Biochemist: How does a binder cover exposed hydrophobic side chains when acids and arginines sit right beside them? That is the problem posed by a loop and helix on a DUF910 domain-containing protein from an unclassified Lactobacillus.

The target sequence is: MFDVDKIKHYYNVLDLLKEFNIYIHLGSRLDDLELTEVELNRLYRAKLIDKKIYVRAMTIVEGEVRKEKGNE

The starting minibinder is: EDAVRRRLRLILRRVRDLVRRVAEDRSRASIRKVMRILRRIARTIVRKFGRLGDPEVIREFYREILKFIRILRRLLRNDDDDDDD

Structural biologist: Every structure and binding outcome here comes from computation, with nothing measured at the bench. Two binder helices face the site. The binder's I11, L18, V34, I37 and I41 cover the target's L26, L35 and V38, with salt bridges around them.

Biochemist: What happens with R21F and D25T in the binder's first helix?

Structural biologist: Predicted affinity decreases sharply. R21 pairs with the target's E39, despite lying near the like charge of target R42, while D25 rests against R42 and pairs with target R45. The mutant has no reliable placement, plausibly because neutral side chains cannot replace those salt bridges.

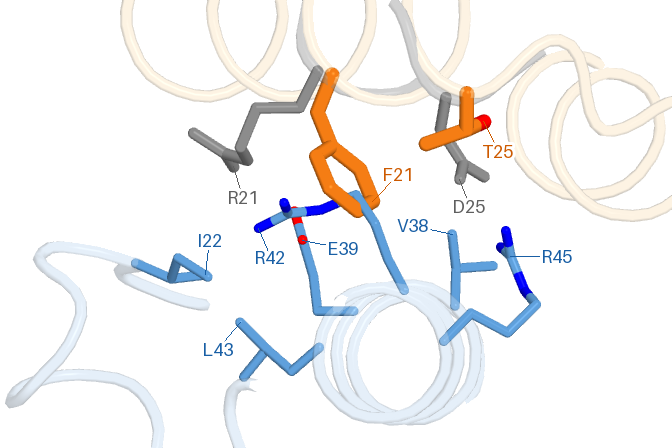
R21F and D25T are overlaid on the earlier pose near target E39, R42 and R45, with old side chains gray, new ones orange and target residues blue. In every panel, a dashed line is a polar contact in that particular model; only those that persist from model to model count as bonds in the text.

Biochemist: And V34S with I37L, in the second helix?

Structural biologist: This mutant is predicted to bind more weakly than the start. V34 covers the target's V38, and I37 lies across its D31, E34 and L35. Serine gives up hydrophobic surface and leucine branches differently, so either could spoil the fit, but the new contacts are uncertain.

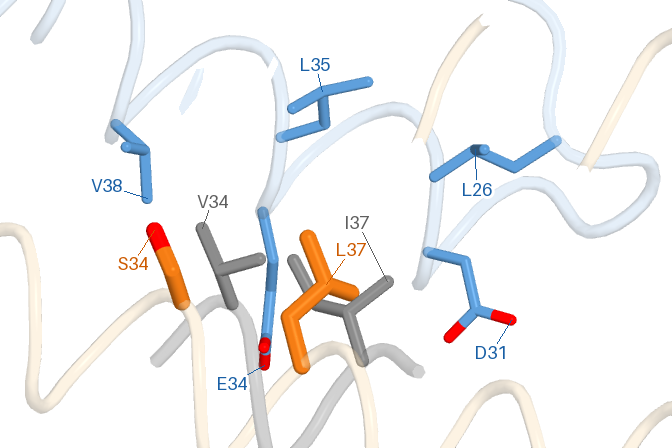
V34S and I37L are shown with target D31, E34, L35 and V38.

Biochemist: What about I37G with I41Y?

Structural biologist: The predicted effect is strongly negative, and no convincing complex forms. Glycine removes the side chain lying on the target helix and tends to destabilize helices. Tyrosine adds bulk where I41 meets the target's L26. Either could be responsible.

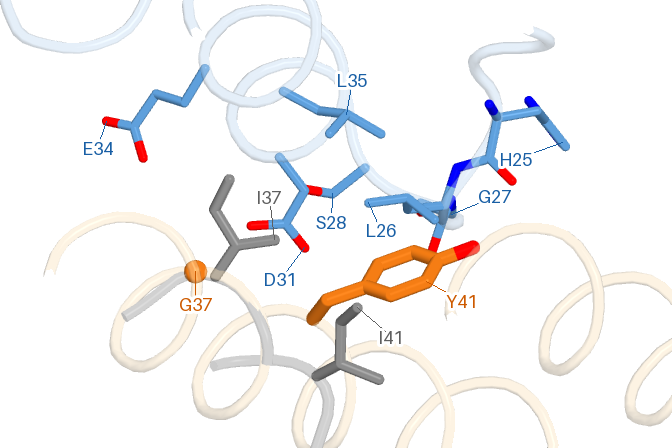
I37G and I41Y are laid onto the earlier pose beside target L26, D31, E34 and L35.

Biochemist: How do R14I and R40A fare?

Structural biologist: They underperform badly in silico, so the start remains the running best. R14 lies against the target's Y23, while R40 touches its L30 and forms salt bridges with its D31 and E34. With both arginines gone and the binding mode unresolved, I cannot apportion the loss.

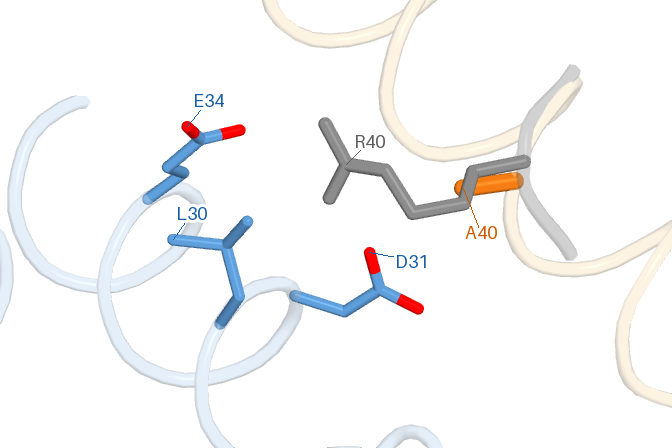
R40A is superimposed on the earlier pose near target L30, D31 and E34.

Biochemist: And R40Q alone?

Structural biologist: Predicted affinity increases, and this becomes the running best. Glutamine gives up those salt bridges and only grazes the target's D31. Elsewhere, binder R14 gains contact with target L26, and binder K48 loses a hydrogen bond to the backbone of target G27. The contacts don't readily explain the gain, though exposed salt bridges often contribute little once the cost of displacing water is paid.

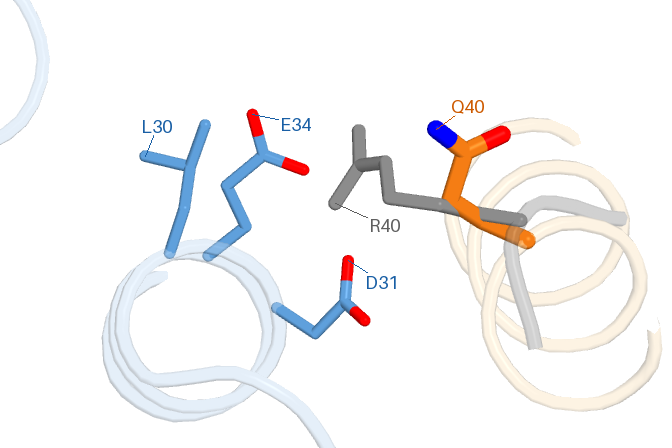
R40Q is shown with target L30, D31 and E34.

Biochemist: On that background, what do S27N and R28P do?

Structural biologist: Predicted binding is improved, and both swaps carry forward. In the binder's loop, S27 only brushes the target's R45, whereas asparagine settles against it. Binder position 28 has no lasting target contact before or after, but proline may suit the start of the second helix. Their contributions can't be separated.

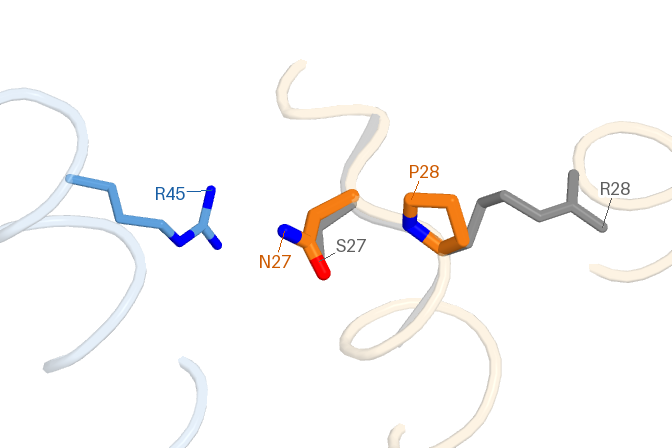
S27N and R28P appear with target R45.

Biochemist: What about V22I with T44N?

Structural biologist: The mutant is predicted to bind more tightly and becomes the running best. The binder's V22 makes no steady target contact, while the larger isoleucine just reaches the target's V38 and R42. T44 skims target S28 and D31, and asparagine's amide makes a hydrogen bond to D31. Either swap, or both, may help.

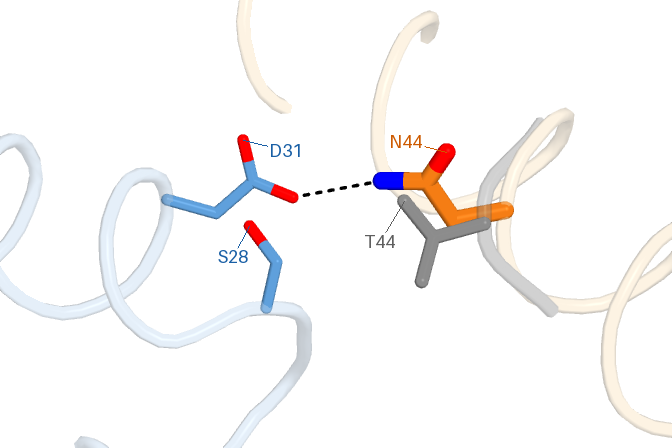
T44N is shown beside target S28 and D31.

Biochemist: How about L10R with S30D?

Structural biologist: Predicted binding is reduced. Binder position 10 stays clear of the target. Aspartate at 30 trades serine's hydrogen bond to target R45 for a salt bridge and touches target V38, while binder D25 gains a salt bridge to target R42. That all looks attractive, so the contacts leave the decline unexplained.

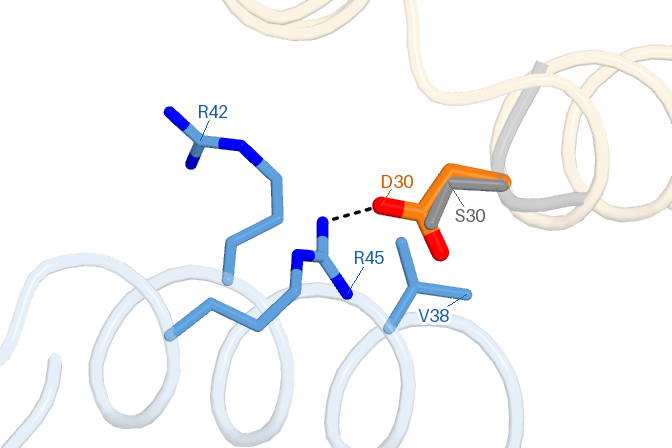
S30D appears with target V38, R42 and R45.

Biochemist: And V34W with Q40Y?

Structural biologist: Predicted affinity decreases steeply. In the running best, V34 lightly touches the target's L35 and V38, and Q40 now hydrogen-bonds to its D31. The mutant cannot be placed with confidence. Large rings may crowd the target helix, or the lost amide may matter.

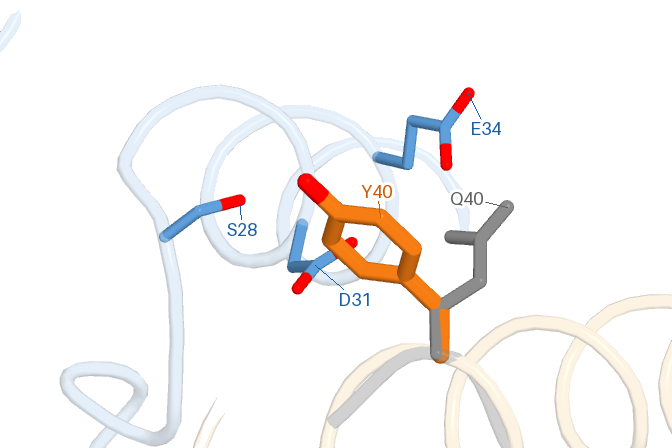
Q40Y is overlaid on the earlier pose near target S28, D31 and E34.

Biochemist: What comes of R14Y with I22M?

Structural biologist: Predicted binding is essentially unchanged, so neither is kept. Tyrosine retains arginine's contacts with the target's Y23 and L26, adds its I24 and L35, and hydrogen-bonds to its E39. Methionine rests on target V38. Other contacts form too, but binder L18 leaves target L35 and binder R21 leaves target I22, so gains and losses may cancel.

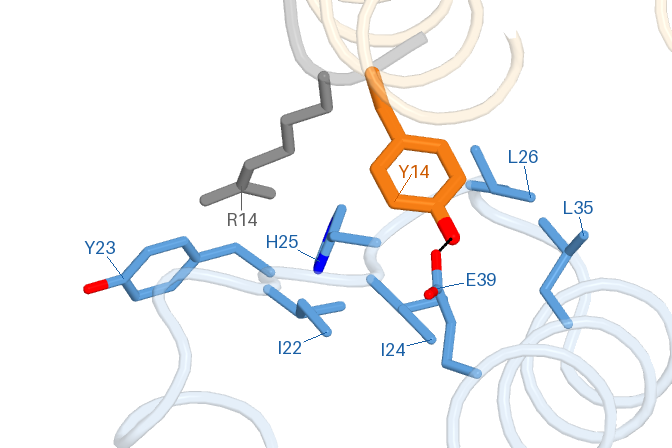
R14Y is shown among target Y23, I24, L26, L35 and E39.

Biochemist: And R14L with D25Q?

Structural biologist: This one is predicted to bind far more weakly, with no dependable bound arrangement. Leucine changes the side chain lying on the target's Y23 and L26, and glutamine removes the charge paired with its R45. The lost salt bridge is a reasonable suspect, but this pair doesn't isolate it.

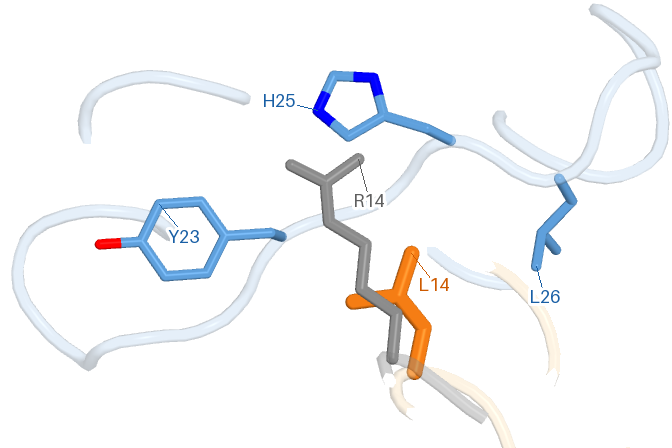
R14L appears beside target Y23, H25 and L26.

Biochemist: What do K33A and L38F give?

Structural biologist: A large decrease in predicted affinity. K33 pairs its charge with the target's E37 and lays its carbon chain on target V38, while alanine keeps only a faint touch on V38. Binder position 38 has no steady target contact as either residue, so any harm from phenylalanine may come through the binder's own packing.

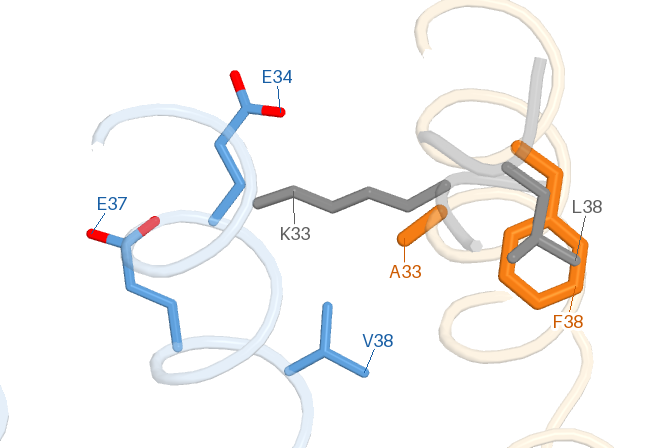
K33A and L38F are shown with target E34, E37 and V38.

Biochemist: How does R21Y with N44K do?

Structural biologist: It underperforms the running best in silico by a wide margin. R21 touches the target's I22 and R42 and pairs with its E39, while N44 hydrogen-bonds to its D31. Tyrosine cannot make that salt bridge. Lysine could in principle pair with D31, but the modelled complex is too uncertain to show it.

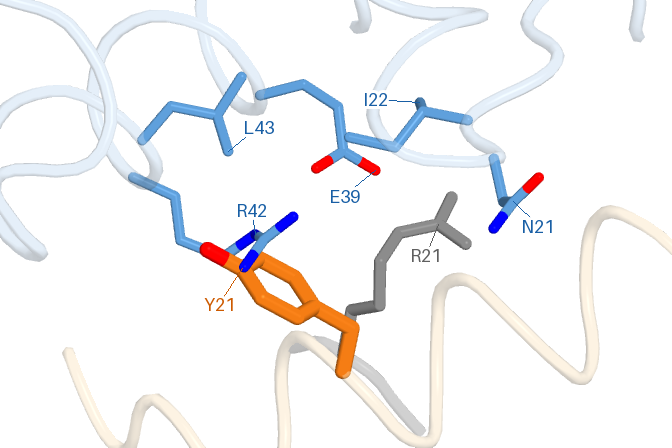
R21Y is laid onto the earlier pose near target I22, E39 and R42.

Biochemist: What about R14T alone?

Structural biologist: The predicted effect is negative. Threonine keeps the target's L26 but leaves its Y23 for H25, touching that residue and hydrogen-bonding to its backbone. Among other shifts, binder L10 reaches H25 and binder I41 loses target D31. The new contacts apparently don't repay the losses.

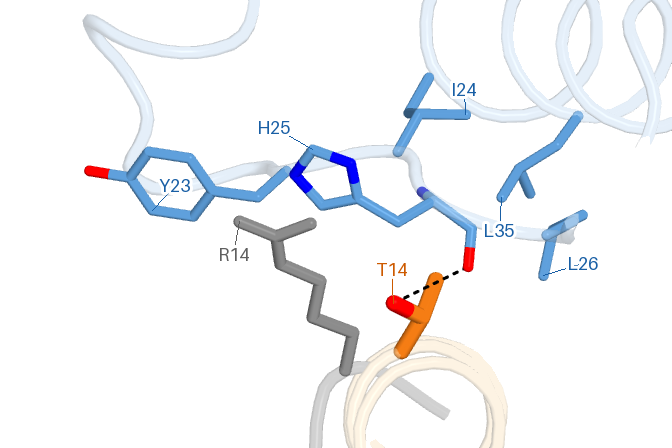
R14T is shown with target Y23, I24, H25, L26 and L35.

Biochemist: And R14T together with L18A?

Structural biologist: That pair outperforms the running best in silico, and both swaps are kept. T14 again hydrogen-bonds to the backbone of target H25, and now lies against target I24 as well as H25 and L26. A18 still touches target L35, as leucine does. Binder I11 gains target G27 and binder R21 presses against target E39, although the binder's I41 and N44 lose their contacts with target D31.

Since R14T alone is unfavorable on the same background, L18A makes the difference here. The smaller side chain may let the first helix settle better against the target loop. Whether it would help without T14 is unknown.

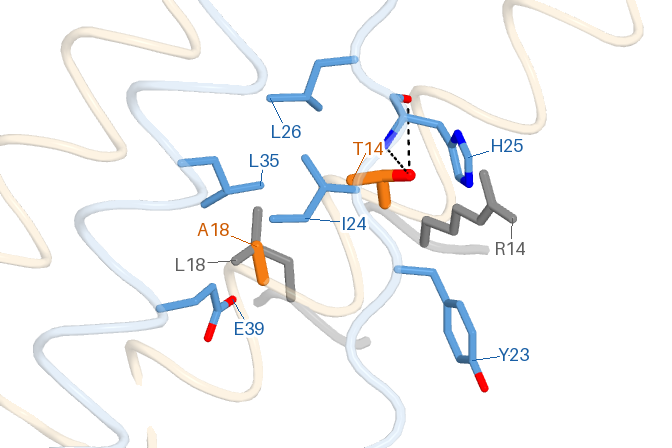
R14T and L18A appear with target I24, H25, L26, L35 and E39.

Biochemist: What happens with D25S and K33A?

Structural biologist: Predicted binding is greatly reduced, and the binder finds no trustworthy position. D25 pairs with the target's R45 and K33 with its E37, so each binder helix gives up a charged contact. Neither short, neutral replacement can supply one, which may explain the drop.

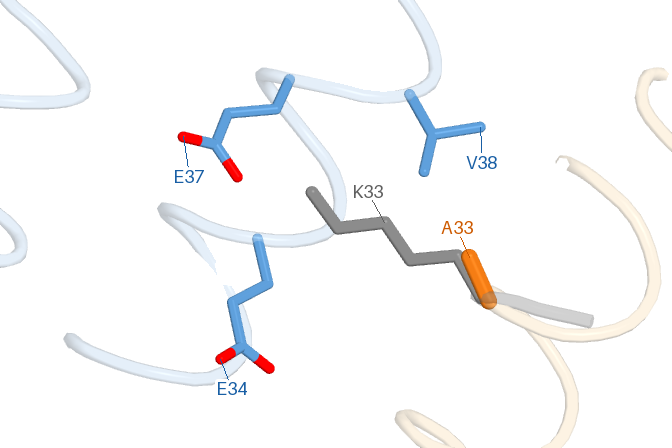
K33A is superimposed on the earlier pose beside target E34, E37 and V38.

Biochemist: And R7E with I41V?

Structural biologist: Predicted affinity stays about level, and the running best stands. R7 has no persistent target contact, whereas glutamate touches and hydrogen-bonds to the target's H25. Valine keeps isoleucine's contact with target L26 and adds target D31. Binder N44 regains its hydrogen bond to D31, while binder I37 loses touch with that residue. The rearrangement seems to bring no net benefit.

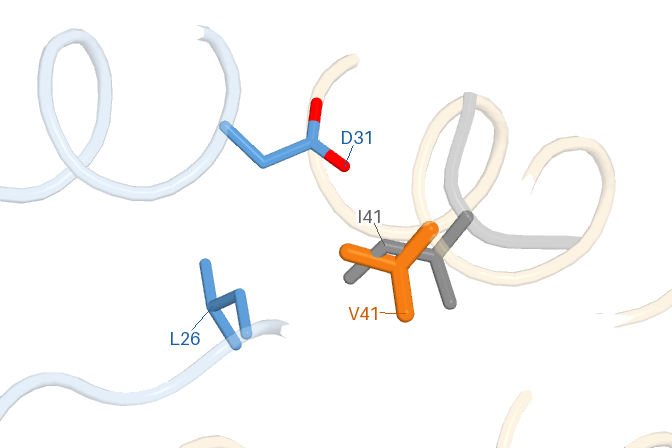
I41V is shown beside target L26 and D31.

Biochemist: Which design comes out best overall?

Structural biologist: The one carrying R14T, L18A, V22I, S27N, R28P, R40Q and T44N. It is predicted to bind much more tightly than the start, with a confidently modelled interface.

Its sequence is: EDAVRRRLRLILRTVRDAVRRIAEDRNPASIRKVMRILRQIARNIVRKFGRLGDPEVIREFYREILKFIRILRRLLRNDDDDDDD

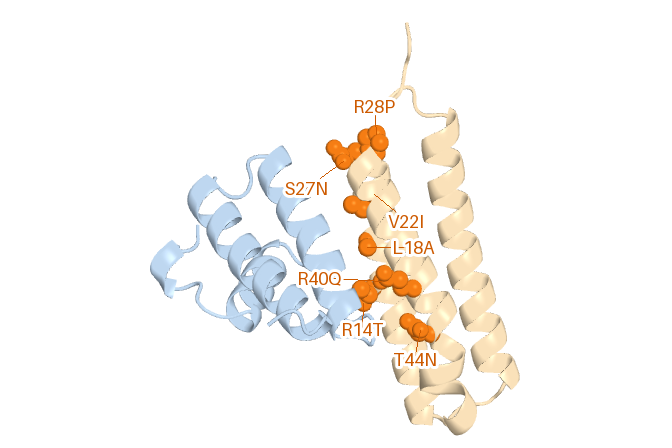
The whole final complex shows the target in pale blue and the binder in pale orange, with side chains that differ from the start as orange spheres.

Biochemist: So what does this target want from a binder?

Structural biologist: The predictions favor an aliphatic center, with the binder's I11 and I41 on target L26, A18 and I37 on target L35, and V34 on target V38. Along the target loop, they favor threonine at binder position 14 bonding to the backbone of H25, when alanine accompanies it at 18.

Around that center, they favor keeping complementary charges: binder R21 with target E39, binder D25 with target R45, and binder K33 with target E37. Every mutant lacking one fares much worse, though each carries a second swap. Elsewhere, neutral polar groups serve well. The binder's Q40 hydrogen-bonds to target D31 and E34 and is preferred to arginine, while its N27 and S30 meet target R45. The binder's N27 with P28, and I22 with N44, are supported only as pairs.

The predictions argue against stripping side chains from the hydrophobic center, or placing large rings at binder positions 34 and 40 together. An added salt bridge or contact is not enough to expect tighter binding.